# Reshaping a minibinder against a Massilia phage head closure protein

The target, a phage head closure protein from Massilia, or possibly one domain of it: MMDEKVTFQTPSAGKDSAGQVVGGWTSLDPVWADARFPTGAEVVRGGLTVATKRASFRVRARADVDTTMRLLHNGEAYDIQAVLPDSKDRRFMFVVCESAK

The starting minibinder, 68 residues long: SNEEEEEEVSEEEIERLLQMLFDVLGSPDIKAVDKAIQKVKKHPNRQNEFLQEILKFLEKRRAKLAAQ

Here is the predicted structure of the unmutated complex.
Amino acid sequence: MMDEKVTFQTPSAGKDSAGQVVGGWTSLDPVWADARFPTGAEVVRGGLTVATKRASFRVRARADVDTTMRLLHNGEAYDIQAVLPDSKDRRFMFVVCESAK
Amino acid sequence: SNEEEEEEVSEEEIERLLQMLFDVLGSPDIKAVDKAIQKVKKHPNRQNEFLQEILKFLEKRRAKLAAQ
């Protein structure tokens, strides 16, 4: 179930240069996730290829993840769009992601 | 706890709601966001924290799109 490794990344605020996030992202410790991808055949829908870069990752609940951050999974970076509690088990949350484009 | 209440959301419904969010994220169309907001407001489990957080997200996104 939770057998995917993901790494949250936060803007490197400590690399401040005039209030600008420069120099990329700071990685947090990796965590386990249950990865889910919308529609398994979405890449062939009308010939579109990129519309399939959306995912949700179910992870243990934590307060330090928000929509300013990114998530790495298998070398791909995803922008975090929403963080939602898992109503069936409050120890977990869903991180709703979309690839950066 | 009480009998099975309407505030519990099944795993299948969670997946449908997540898919709805993905559809909204893939579209710049404010009408799609409004449609999603109405679905959440009419949802029998709308009091569930999961749906309340979805509603907050949708309303924030609507405001962003309207400001464009």

The site is a surface of β-strands bordered by loops. Target L84, F94 and V96 make it hydrophobic, while R36, R54, K88 and R90 add positive charge. The binder lays helices 2 and 4 across it.

All the complexes here are computed models, so every binding outcome is a prediction rather than a measurement. Each mutant is compared with the parent sequence, meaning the best design so far.

## L25→K and N48→V

Binder L25, in helix 2, rests on target Q81, and loop residue N48 grazes target S87. The mutant comes out far behind in the prediction, with no reliable placement on the target. Putting a charge at a packing position is a plausible cause, though the valine may contribute.

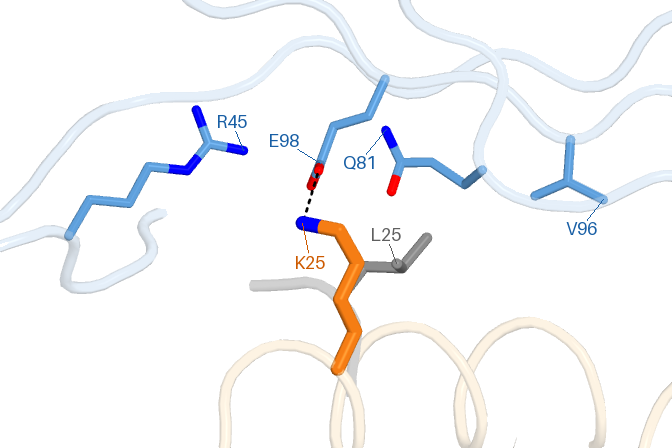
L25→K near target Q81, V96 and E98, with the old side chain gray, the new one orange and target residues blue. Here and below, any dashes link polar atoms that lie close in one sampled model; some don't hold up in repeat predictions, and the text doesn't count them.

## V9→S, Q19→L and F22→W

In helix 2, binder F22 nestles against target P38, R54, A55, S56 and V96, and Q19 brushes target P38 and T39. Binder loop residue V9 just reaches target S87 and K88. The prediction puts this mutant behind, and it finds no convincing pose. Tryptophan may be too bulky here, but its effect is not isolated.

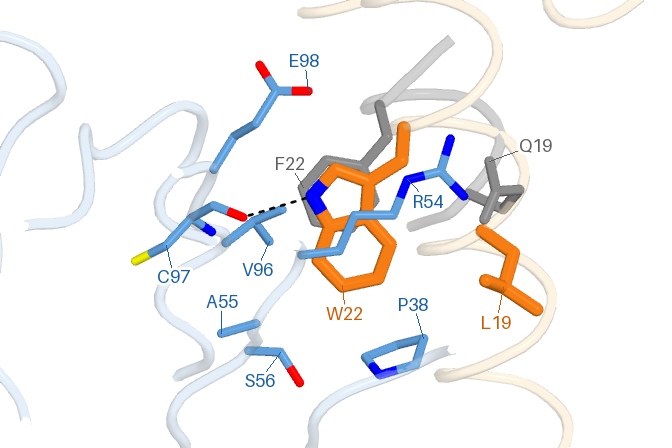
F22→W and Q19→L, with target P38, R54, S56 and V96.

## N48→S and E49→P

Binder E49, early in helix 4, lies against target P85 and forms a salt bridge with target R90, while N48 skims target S87. The pair comes out ahead, and both changes join the parent sequence. S48 keeps the light contact, and P49 sits on target P85 without the salt bridge. Proline often suits the start of a helix, so it may steady the backbone, perhaps helped by serine.

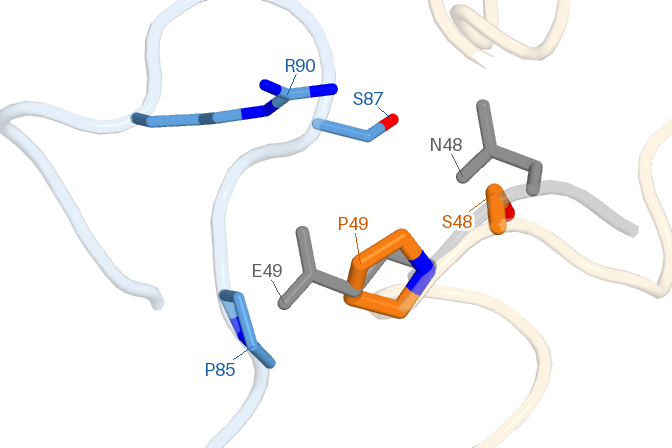
E49→P and N48→S beside target P85, S87 and R90.

## E8→D, L25→F and F57→L

Binder L25 and helix 4's F57 share target Q81, with F57 also covering target A82. Binder loop residue E8 grazes target S87 and K88. This mutant falls far behind. F25 keeps Q81, but L57 holds only A82. Binder L18, F22 and E53 lose their packing against target F94, S56 and L84, respectively. The disturbed fit seems to outweigh new salt bridges from binder E11 and D23 to target R36 and R54.

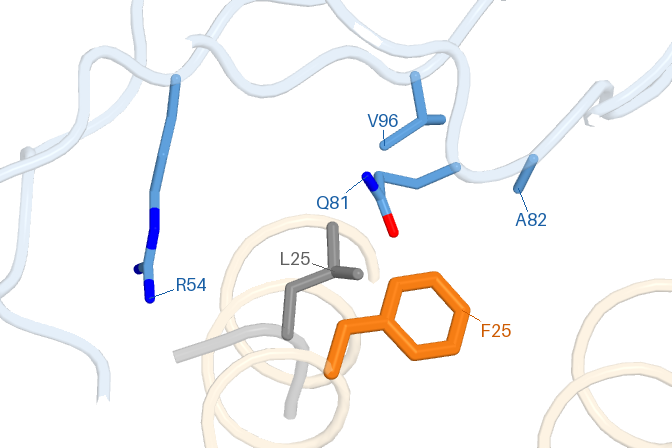
L25→F among target R54, Q81, A82 and V96.

## D23→K

Binder D23, in helix 2, makes glancing contact with target R54. Reversing its charge leaves the mutant behind in the prediction. The lysine finds no lasting partner, and repulsion from the arginine is a likely reason.

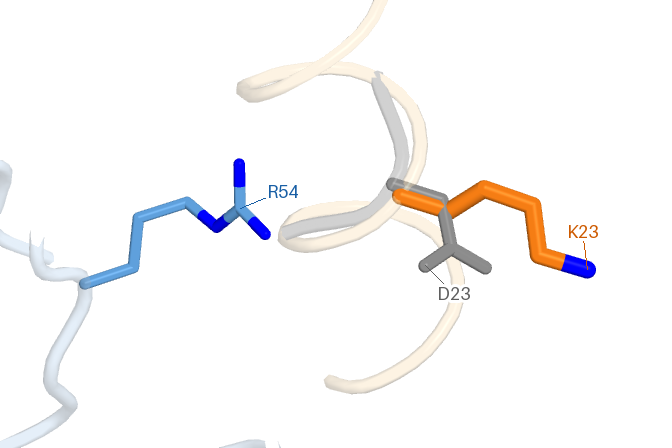
D23→K and target R54.

## E53→K

Binder E53, in helix 4, lies along target L84 and P85. With this change alone, the mutant comes out far behind and has no dependable pose. Lysine could offer similar aliphatic packing, so the trouble may be its charge near the target's basic loop, or within the binder itself.

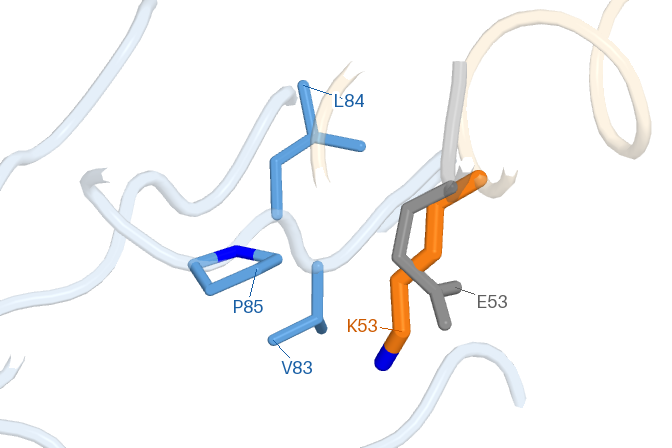
E53→K beside target V83, L84 and P85.

## E8→F and D23→E

Both binder positions are peripheral, E8 brushing target S87 and K88, and D23 target R54. The prediction is about level, and the parent sequence stays. Neither new side chain holds a contact, although binder V9 settles on target S87 and binder E11 pairs with target K88. Losing the contact at position 23 looks tolerable, which points to charge as the problem with D23→K.

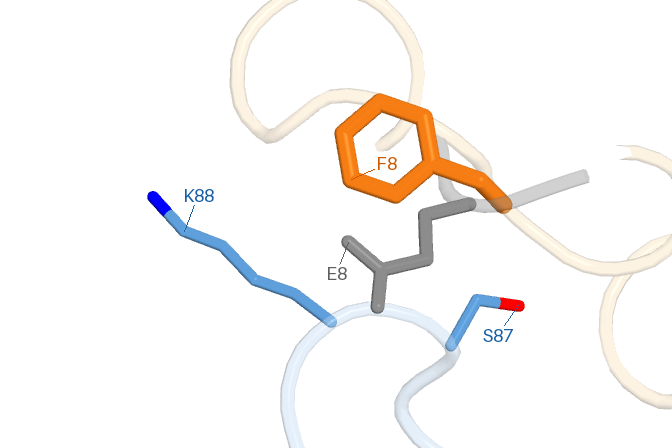
E8→F with target S87 and K88.

## G26→A

Binder G26, in helix 2, lightly touches target V43, V44 and R54. Alanine comes out ahead and is carried forward. It only grazes R54, so contacts do not explain the gain. Alanine favors a helix much more than glycine does, and probably stabilizes this one.

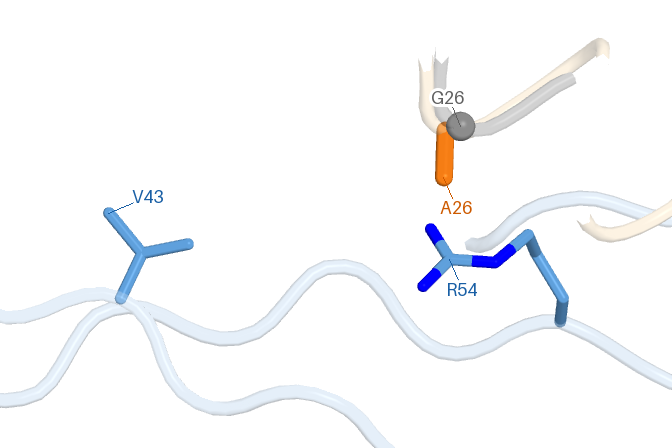
G26→A near target V43 and R54.

## E8→K and L21→A

Binder E8 now leans on target K88, and helix 2's L21 just reaches target L84 and V96. The mutant lands far behind the parent sequence. K8 merely brushes target S87, and A21 has no stable contact. Repulsion from target K88 and lost hydrophobic bulk could both contribute.

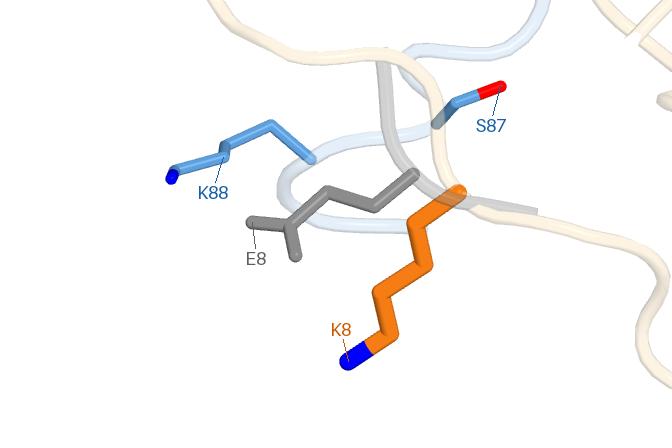
E8→K beside target S87 and K88.

## I14→S, L25→N and I54→M

In helix 2, binder I14 meets target F94, and L25 meets target R54 and Q81. Binder I54, in helix 4, sits on target L84. The prediction places this mutant far behind, without a credible docking. Making two hydrophobic positions polar probably hurts, though methionine's share is unknown.

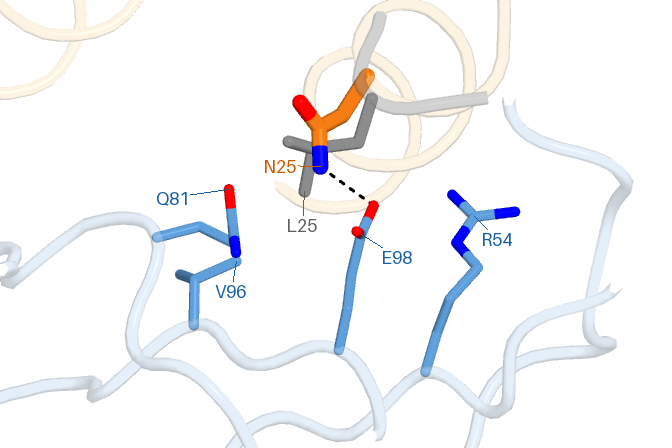
L25→N among target R54, Q81, V96 and E98.

## E7→T, I54→Q and K60→R

Binder I54 rests on target L84, while E7 in helix 1 and K60 in helix 4 skim target S87 and T67, respectively. This combination also comes out far behind, its pose uncertain. The main suspect is glutamine, a polar partner for a leucine, but the changes are not separated.

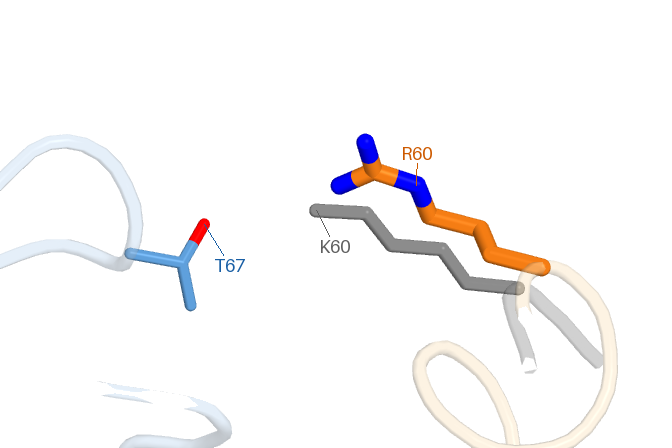
K60→R near target T67, with the mutant laid onto the parent sequence's pose.

## E8→K and H43→F

Binder E8 lies against target K88, whereas binder loop residue H43 has no regular partner on the target. The mutant trails in the prediction, and neither replacement holds a contact. Both mutants carrying K8 lose ground, suggesting an unfavorable charge, and the larger loss alongside L21→A hints that the leucine matters too.

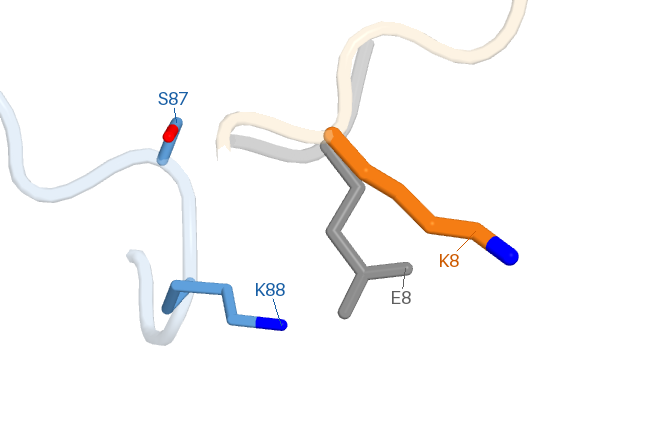
E8→K with target loop residues S87 and K88.

## V9→S, F22→Q and K60→N

Binder F22 fits against target P38, R54, A55 and S56, V9 rests on target S87, and K60 grazes target T67. The result is far behind, with no trustworthy pose. Glutamine probably cannot replace the ring's broad nonpolar face. Both F22 mutants also carry V9→S, however, so either position could be responsible.

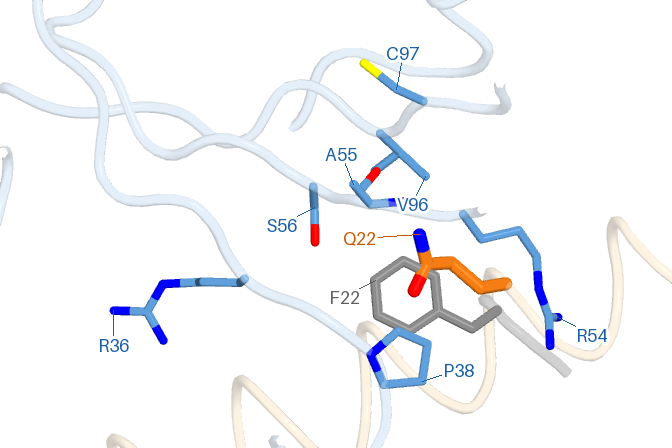
F22→Q among target P38, R54, A55 and S56.

## L25→E and F50→M

Binder L25 contacts target R54 and Q81, and F50, in helix 4, spans target L84 and F94. In the prediction, the mutant drops far behind. M50 keeps both partners and adds target S87. E25 retains Q81 but sits close to target E98, making repulsion a likely cost, possibly compounded by the missing aromatic ring.

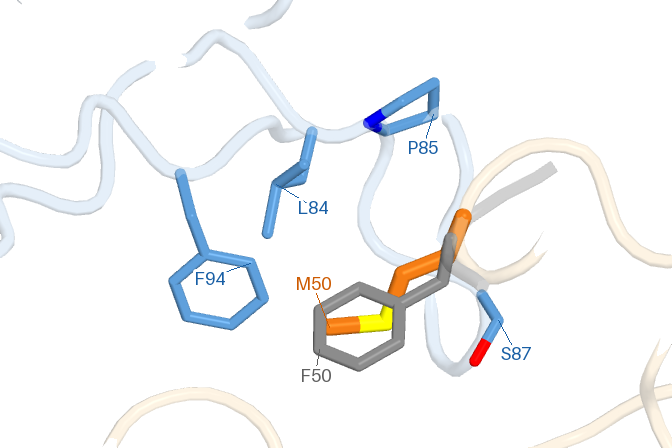
F50→M against target L84, P85, S87 and F94.

## E7→L, P28→K and A32→V

Binder E7 brushes target S87, while binder P28, in a loop, and A32, in helix 3, make no persistent target contact. This mutant comes out ahead and becomes the parent sequence. L7 only skims target S87 and R90, and K28 and V32 stay off the interface. The contacts offer little explanation, so the benefit may lie in the binder's own fold.

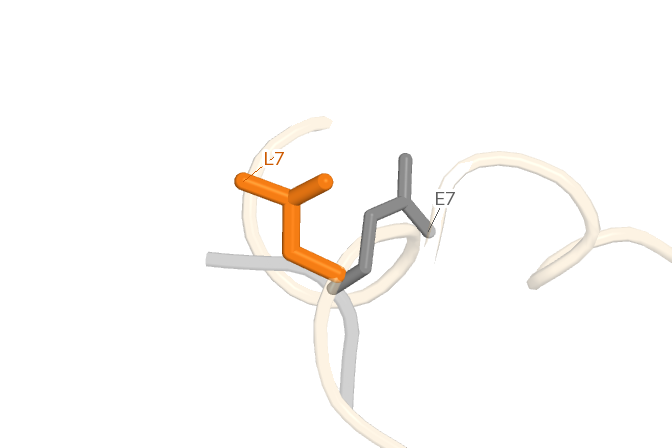
E7→L, with no target residue close enough to draw.

## I14→V

Binder I14 presses against target F94. The shorter side chain comes out about even and is not kept. Valine still reaches F94, which may be why it is tolerated, although binder V9 loses its packing against target S87.

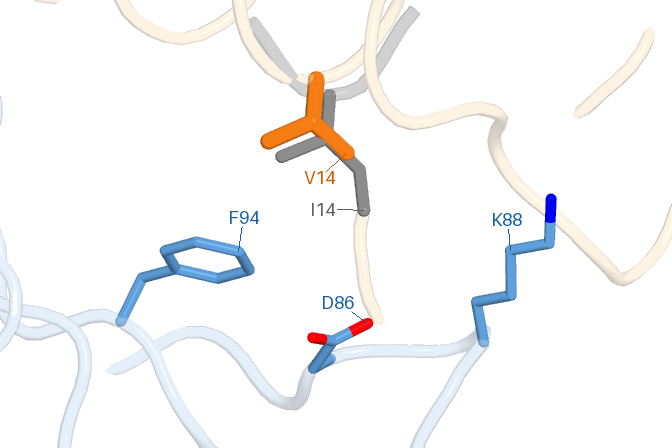
I14→V near target D86, K88 and F94.

## What this target wants from a binder

The best design overall: SNEEEELEVSEEEIERLLQMLFDVLASKDIKVVDKAIQKVKKHPNRQSPFLQEILKFLEKRRAKLAAQ

It carries E7→L, G26→A, P28→K, A32→V, N48→S and E49→P, and comes out far ahead of the start, with a confidently predicted interface.

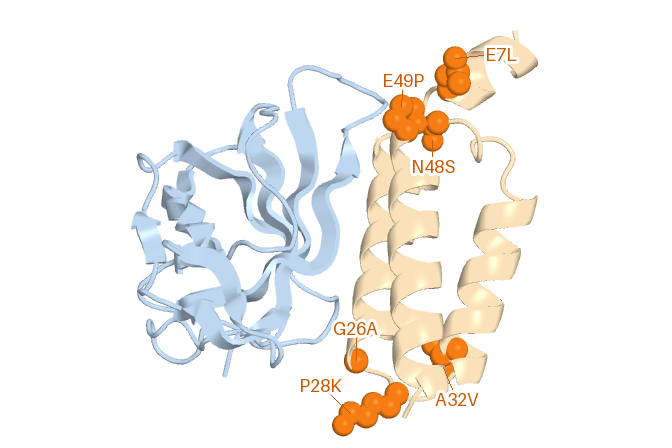
The final complex, with the target pale blue, the binder pale orange and side chains that differ from the start as orange spheres.

The predictions favor keeping the hydrophobic faces of helices 2 and 4. Binder I14, L18 and F50 gather on target F94, and binder F50 and I54 cover target L84. Binder F22 lays its ring against target F37, P38 and R54 to S56, while binder L25 and F57 meet target Q81. Valine is tolerated at 14, but every mutant replacing F22, L25 or I54 falls behind, always in company with other changes.

Around that center, binder E15 forms a salt bridge with target R36, Q19 hydrogen-bonds to target T39, and V9 rests on target S87. Binder P49 and E53 lie against target P85. The models favor alanine over glycine at 26 and the serine–proline pair at 48 and 49, probably for helix stability. They argue against lysine at binder positions 23 and 53, and probably 8, against polar side chains at the hydrophobic positions, and against trading close packing for extra salt bridges.